The target is a bacterial 5'-nucleotidase: MKRTYVKLLTVAGLTGCFLFTSCRSAQETTARYEISKVEGNMITIDSTWDANPDKKATTVLKPYKDKVDAMMYEVIGTSEMKMDKGTPESLLSNLVASVLQEAAAQVLGKPADMGLVNMGGLRNILPKGDITVGAVFEILPFENSLCVLTMKGTDMKRLFKAIASLHGEGVSGIRLEINKKGELLNATIGGKPVVDDQLYTVATIDYLADGNGRMDAFLQAEKRECPEDATLRGLFLDYVRKQTAEGKIITSKLDGRITVK

The starting design is an 88-residue, three-helix minibinder: SRRQRRRIRAILAAAREVHAELQPLYNRHPDDDDISSAALQAMYLYFIVEAVVPDDLSEEELEEIIEALEEELEEIEEALEELKERHR

The predicted pose of the binder on its target:
Amino acid sequence: MKRTYVKLLTVAGLTGCFLFTSCRSAQETTARYEISKVEGNMITIDSTWDANPDKKATTVLKPYKDKVDAMMYEVIGTSEMKMDKGTPESLLSNLVASVLQEAAAQVLGKPADMGLVNMGGLRNILPKGDITVGAVFEILPFENSLCVLTMKGTDMKRLFKAIASLHGEGVSGIRLEINKKGELLNATIGGKPVVDDQLYTVATIDYLADGNGRMDAFLQAEKRECPEDATLRGLFLDYVRKQTAEGKIITSKLDGRITVK
Amino acid sequence: SRRQRRRIRAILAAAREVHAELQPLYNRHPDDDDISSAALQAMYLYFIVEAVVPDDLSEEELEEIIEALEEELEEIEEALEELKERHR
Repeated sequence: MKRTYVKLLTVAGLTGCFLFTSCRSAQETTARYEISKVEGNMITIDSTWDANPDKKATTVLKPYKDKVDAMMYEVIGTSEMKMDKGTPESLLSNLVASVLQEAAAQVLGKPADMGLVNMGGLRNILPKGDITVGAVFEILPFENSLCVLTMKGTDMKRLFKAIASLHGEGVSGIRLEINKKGELLNATIGGKPVVDDQLYTVATIDYLADGNGRMDAFLQAEKRECPEDATLRGLFLDYVRKQTAEGKIITSKLDGRITVK
Repeated sequence: SRRQRRRIRAILAAAREVHAELQPLYNRHPDDDDISSAALQAMYLYFIVEAVVPDDLSEEELEEIIEALEEELEEIEEALEELKERHR
């Protein structure tokens, strides 16, 4: 069921392997990916480990850890640039929000009017070059579900004011102008003014759809649809694999989705 | 054995529960990297459990694996409790 879908895509221990190299204080703490992996067996002296009572348990699990590592090291695509998160908008948040917006088609038969992801939900950068399964797990370590909300324009305006108060979040399909105090100055959806009585669709994650992260406006949605087997992490993995199968590299841009005046 | 398979399923469920319990902590304390690290460790553990194929193993081999998995589970459960206390 849910686990079967997740099992193909859900291997995160590689994060620990990369964090392992960054957490190594005694050795090299950066950049030297898995030279340390080869030399990680070179913890300096085996005889100094005779006081380690867990040596047998570590050996017993190694074949299974290696299988998980192999899944995590799978390269699924290529990123044109390094992407990080940041307010008011960023390369990574723009990309992830756009993936949510497009993925709403599985619910709506077309993209949502807007995508939304919180900056705090993006836990690591996307490096330039090879994109591994493990890199995606480091960015998205939790299993948040896609949720599609149908909302009136008045509730969309409340949502936008909340985003402004946070000085930005990951969005797609909209443009916001905000000031340095976190006040909303202007908003458009699909290049048009917000119409109070019109219904709009927002693709987001269950955490935000529940009203967390100041997104209380979602609690007034006319409709909420959260497909059972659609997680943001799974959708992002599928997106990367699909782009790669079409001969494309993964890219993003800053295009003024949220501007501070 | 049936008992061994039951223990494996219990370990899997417990590791997933640790991961799930870390999510509200992460949401309230996004700057504490130990929460994200613990979540990834818990996720790594339940992927390891899923990689075990009991039918390929003797009962003695499977017992050793189960005991090792229980040690790993105890470690992530302790990490969860420490993080809960830190942010109480």

The site has two parts. Target loops present Arg123, Pro141 and Phe142 to the binder's first helix and the start of its second. Beside them, the target's Val60, Leu61, Tyr64, Val68, Met72 and Phe137 form a largely nonpolar surface for the second and third helices, edged by Lys65 and Asp69. All structures and outcomes here are computed rather than measured. Each variant is compared with the working design, the best so far.

Arginine in place of Leu22, threonine in place of Glu50 and tyrosine in place of Leu69 are together predicted to be highly detrimental to binding. The variant cannot be placed reliably on the target, so its contacts offer no explanation. Of the original residues, only Leu69 makes firm contact, against target Leu61.

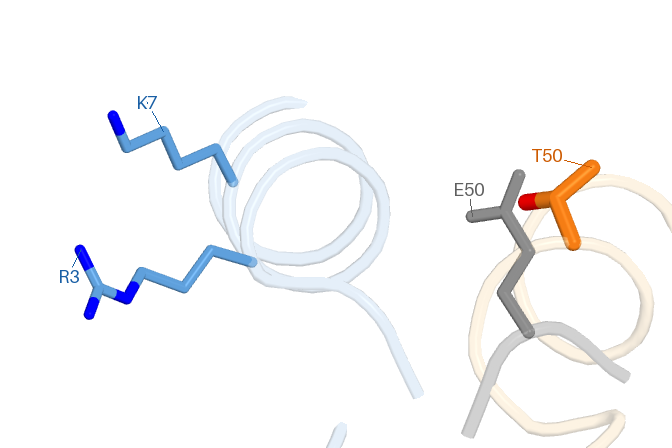
Threonine in place of Glu50, near target Arg3 and Lys7, with the old side chain gray, the new one orange and target residues blue. Dashes in these pictures mark polar contacts in a single prediction; only those that persist from model to model count as bonds in the text.

After arginine is put in place of Tyr26, phenylalanine in place of Ala39 and tyrosine in place of Phe47, the binder is predicted to bind far more loosely. Tyr47 still reaches target Val68 and Phe137, but positions 26 and 39 disengage. The binder's His19 also loses its hydrogen bond to target Pro141, suggesting a general loosening around the loops.

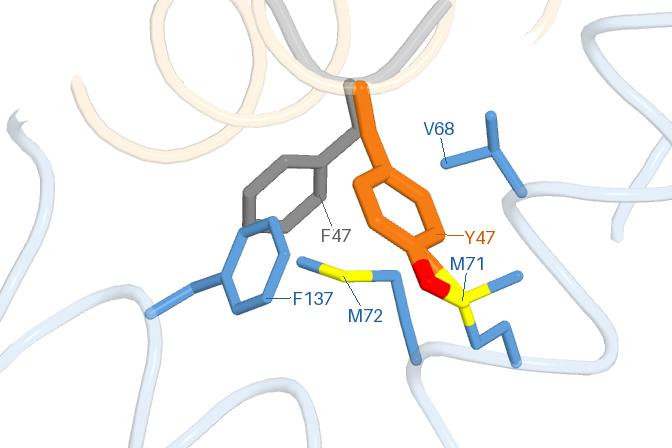
Tyrosine in place of Phe47, with the old binder overlaid on the new pose, among target Val68, Met71, Met72 and Phe137.

With tryptophan in place of Ala39, the binder is expected to bind much less tightly. Either residue touches target Phe142 from the second helix, but the pose moves. The space probably fits a methyl group and cannot take an indole without displacing the helix.

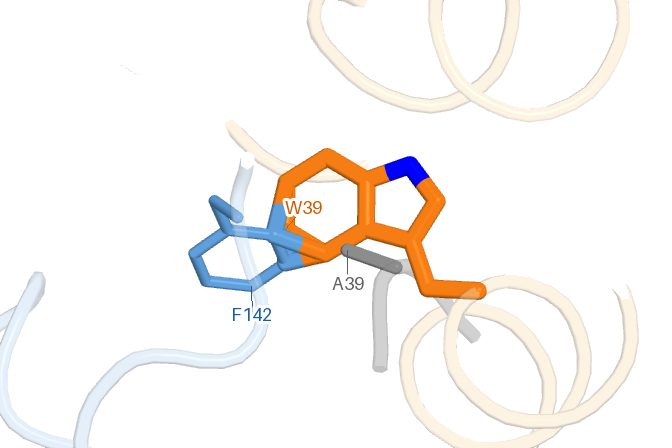
Tryptophan in place of Ala39, beside target Phe142.

The variant with serine in place of Leu40 and aspartate in place of both Met43 and Tyr44 is modelled as a weaker binder than the working design. The second helix gives up packing against target Pro141 and Phe137, along with the tyrosine's hydrogen bonds. A new salt bridge from Asp43 to target Arg233 apparently cannot repay these losses.

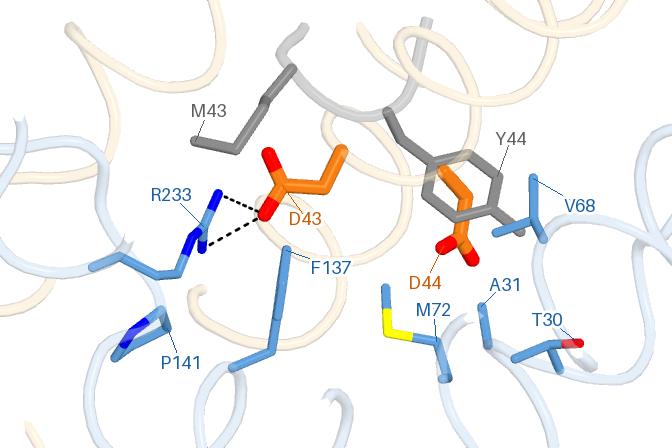
Aspartate in place of Met43 and Tyr44, near target Val68, Phe137, Pro141 and Arg233.

Valine in place of Leu22, with glutamine in place of both Tyr26 and Ser36, gives what is computed to be a worse binder. All three new residues touch the target loops, but Gln26 lacks the tyrosine's hydrogen bonds to the backbone of target Gly120 and Gly121. That loss may contribute, though the variant does not isolate it.

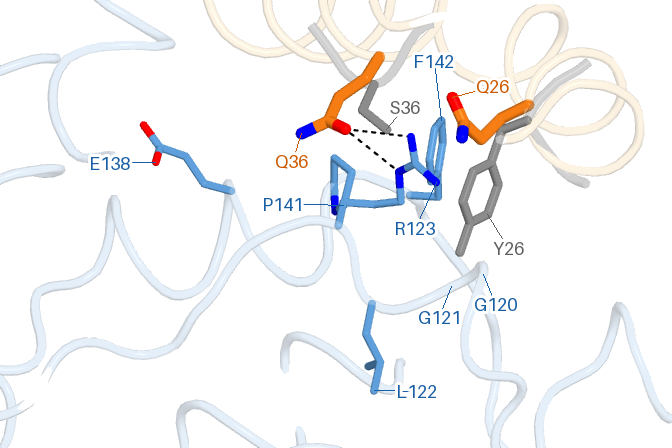
Glutamine in place of Tyr26 and Ser36, near target Gly120, Gly121, Arg123 and Phe142.

For proline in place of Tyr44, the prediction is a large setback. The tyrosine lies against target Lys65 and Val68 and hydrogen-bonds to Asp69 and the Lys65 backbone. Proline keeps none of this and, lacking an amide hydrogen, may also distort the second helix. One turn along, binder Phe47 comes away from target Val68 and Met72.

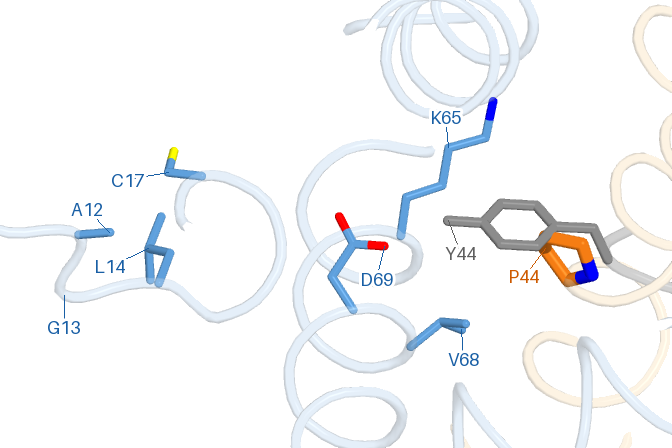
Proline in place of Tyr44, near target Lys65, Val68 and Asp69.

For binding to the target, lysine in place of Glu64 is predicted to be beneficial. The glutamate, in the third helix, rests on target Val60, whereas the lysine only grazes it in a shifted pose. These contacts do not explain the gain, although the charge reversal could act over a longer range. This variant becomes the working design.

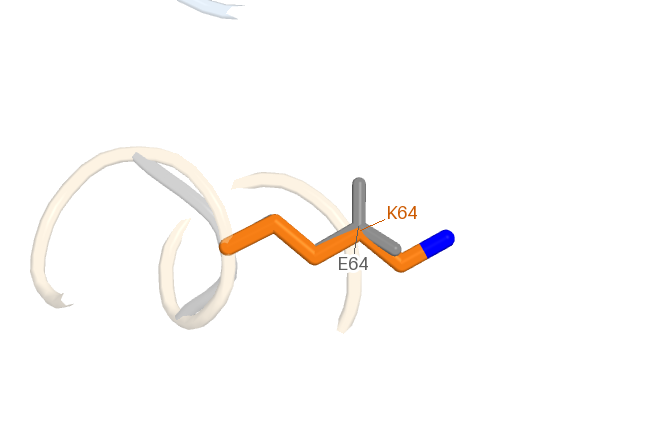
Lysine in place of Glu64, with the old binder overlaid on the new pose and no target residue close enough to draw.

After alanine goes in place of Gln41, leucine in place of Phe47 and methionine in place of Glu50, looser binding is expected. Position 41 loses its contact with target Tyr5, and Met50 finds no lasting partner. Leu47 keeps target Val68 and reaches Leu8 and Met71 but leaves Phe137, so the loss of aromatic packing may be part of the cost.

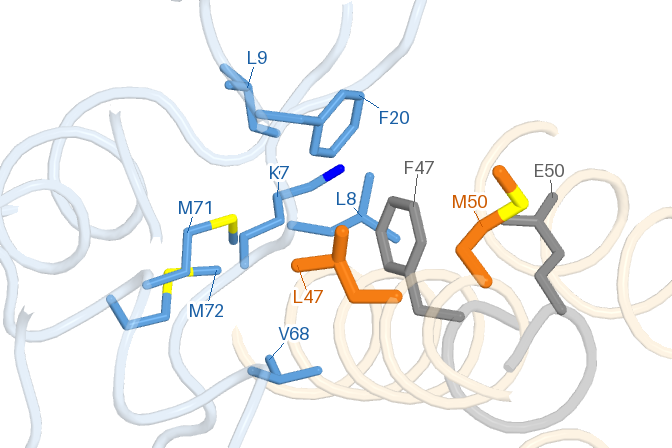
Leucine in place of Phe47 and methionine in place of Glu50, near target Leu8, Val68, Met71 and Met72.

With tryptophan in place of Gln23, methionine in place of Tyr44 and aspartate in place of Ile76, the binder is expected to bind less tightly. Trp23 spreads over target Phe142, Asn144 and Tyr207 but forfeits a hydrogen bond to Asn144. Met44 meets target Trp49 instead of Lys65, Val68 and Asp69, again suggesting the tyrosine's value. Position 76 stays off the interface.

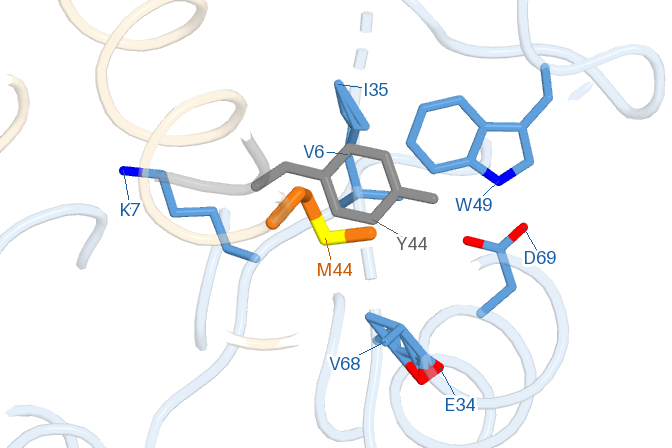
Methionine in place of Tyr44, near target Trp49, Val68 and Asp69.

The variant carrying methionine in place of Gln23 and tyrosine in place of both Leu40 and Lys64 is predicted to be weaker than the working design. The binder's new Tyr64 hydrogen-bonds to target Lys56. Against that, position 23 loses its bond to target Asn144, position 40 leaves target Phe137 and Pro141, and binder Asp33 loses a salt bridge to target Arg123. The losses seem to dominate.

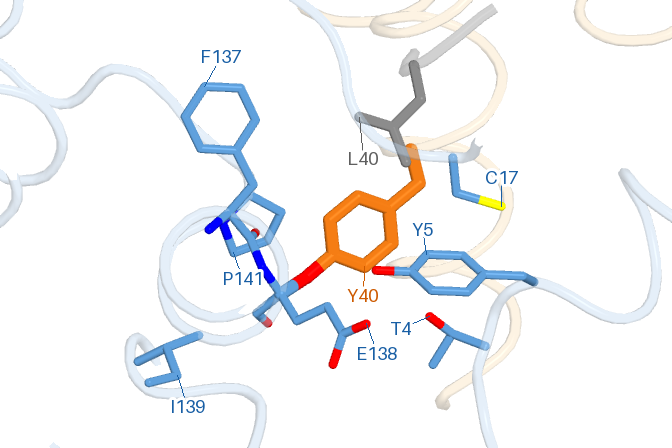
Tyrosine in place of Leu40, near target Phe137, Glu138 and Pro141.

Glycine in place of Tyr26, threonine in place of Ser36 and valine in place of Ile48 give what is computed to be a better binder. With the ring gone, target Arg123 hydrogen-bonds to the binder's backbone at Gly26 and His29, as well as to Thr36, while binder Pro30 settles against target Gly120. Val48 touches target Val68 in addition to Lys65. A closer fit around the arginine is a plausible cause, but no single replacement can take the credit. All three enter the working design.

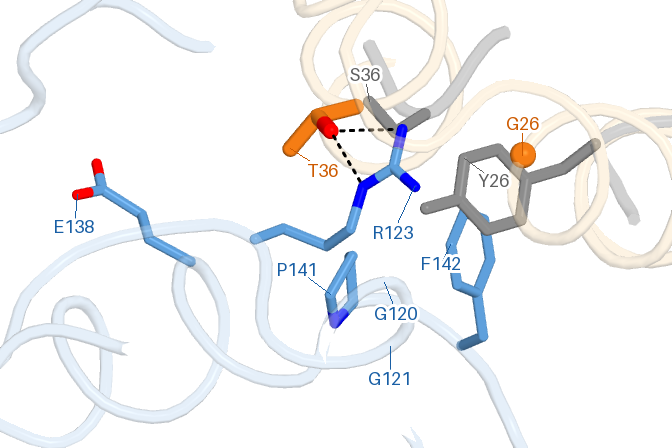
Glycine in place of Tyr26 and threonine in place of Ser36, near target Gly120, Arg123 and Phe142.

For methionine in place of Ala51, the prediction is a neutral change. From the end of the second helix, the longer side chain keeps target Tyr64 and adds Lys67 and Val68. The cost of ordering a flexible chain may cancel the extra packing, and alanine stays.

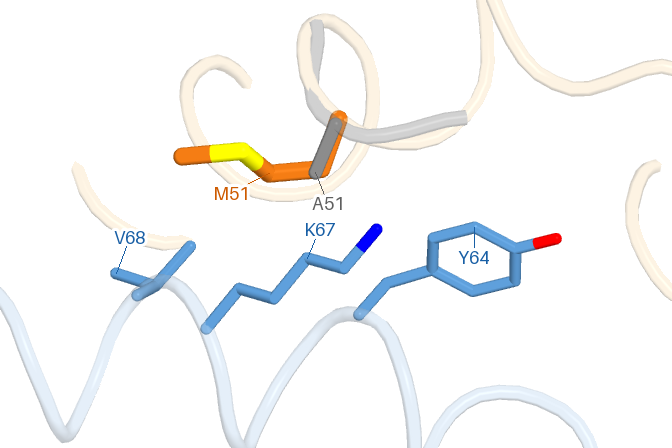
Methionine in place of Ala51, beside target Tyr64, Lys67 and Val68.

Glutamine in place of Arg86 is modelled as neutral for binding. Neither residue engages the target from the far end of the third helix, and the replacement is not kept.

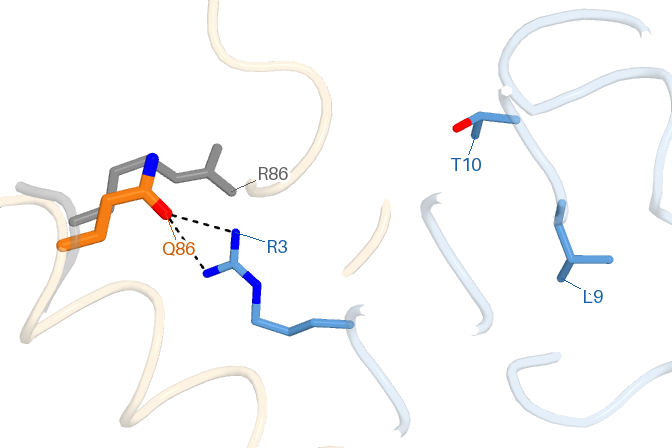
Glutamine in place of Arg86, with target Arg3, Leu9 and Thr10.

After lysine is put in place of Ser37, the binder is predicted to bind much as before. This second-helix serine has no regular partner and the lysine merely brushes target Ile43, so little seems at stake. The working design is unchanged.

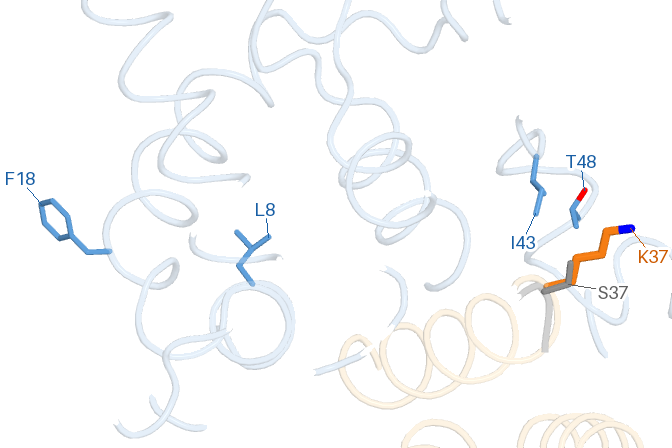
Lysine in place of Ser37, near target Ile43 and Thr48.

With isoleucine in place of Ala79, the binder is expected to bind about as tightly. The third helix loses a contact with target Leu8, which therefore appears dispensable. Alanine is retained.

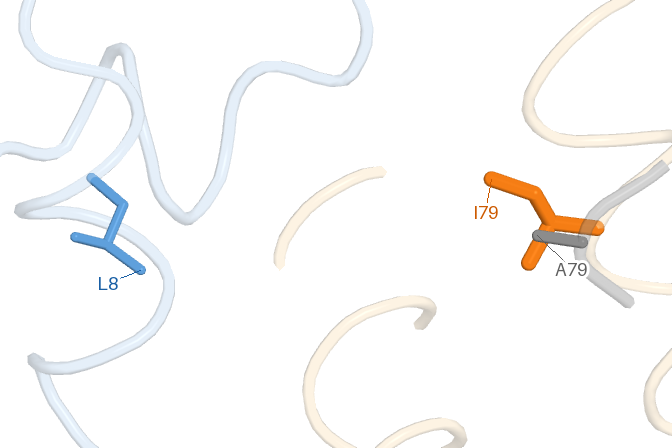
Isoleucine in place of Ala79, near target Leu8.

The variant with tyrosine in place of Ile35, valine in place of Ala68 and aspartate in place of Glu75 is little different from the working design in predicted binding. Position 35 remains marginal, Val68 keeps target Leu61 but not Ala57, and the shorter Asp75 loses the salt bridge to target Lys55. New hydrogen bonds from binder Gln23 and Asn27 to target Asn144 may compensate. None of the replacements is carried forward.

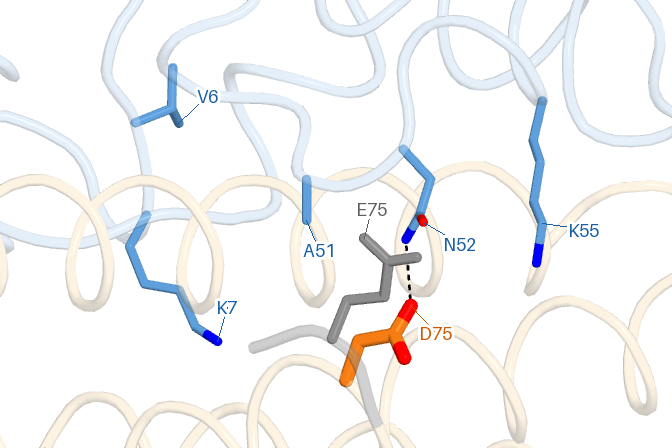
Aspartate in place of Glu75, near target Asn52 and Lys55.

Glutamate in place of Ala13 is computed to be a neutral change. This first-helix position has no lasting target contact in either form. The salt bridge from binder Glu75 to target Lys55 again disappears at no evident cost, and the working design stands.

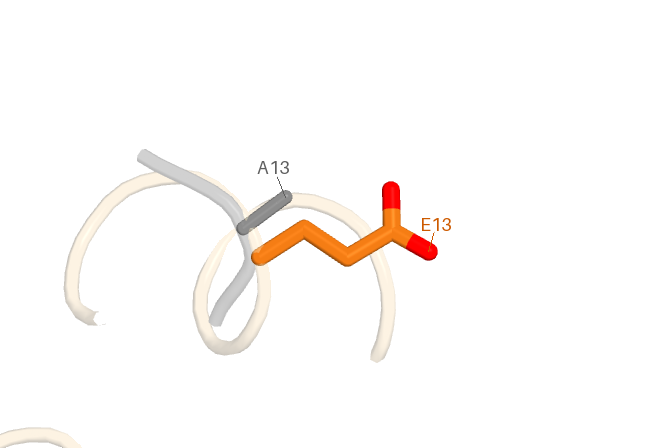
Glutamate in place of Ala13, with no target residue close enough to draw.

The best design overall has glycine in place of Tyr26, threonine in place of Ser36, valine in place of Ile48 and lysine in place of Glu64. Its interface is modelled with confidence, and it is predicted to bind far better than the start. Its sequence is: SRRQRRRIRAILAAAREVHAELQPLGNRHPDDDDITSAALQAMYLYFVVEAVVPDDLSEEELEKIIEALEEELEEIEEALEELKERHR

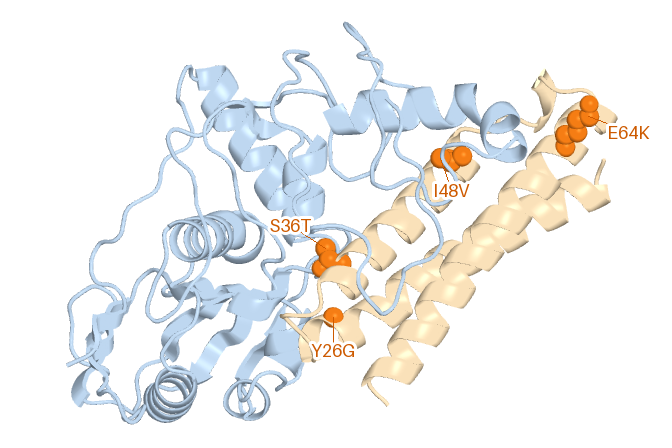
The final complex, with the target pale blue, the binder pale orange and side chains that differ from the start as orange spheres.

Against this target, the predictions favor a binder built around its second helix. Position 39 should stay small opposite target Phe142, and position 44 is best served by tyrosine, which combines packing on target Lys65 and Val68 with a hydrogen bond to Asp69. Evidence from combined replacements, which is less certain, supports nonpolar Leu40 and Met43 and aromatic Phe47 around target Phe137, with binder His19 and Gln23 hydrogen-bonding on either side of target Phe142.

The predictions also favor lysine over glutamate at binder position 64, and Gly26, Thr36 and Val48 as a set that accompanies backbone and hydroxyl-bearing partners gathering around target Arg123. They disfavor bulky rings at 39, proline at 44 and exchanging the second helix's nonpolar face for small polar or acidic residues. Added packing or a salt bridge at the rim appears to count for little.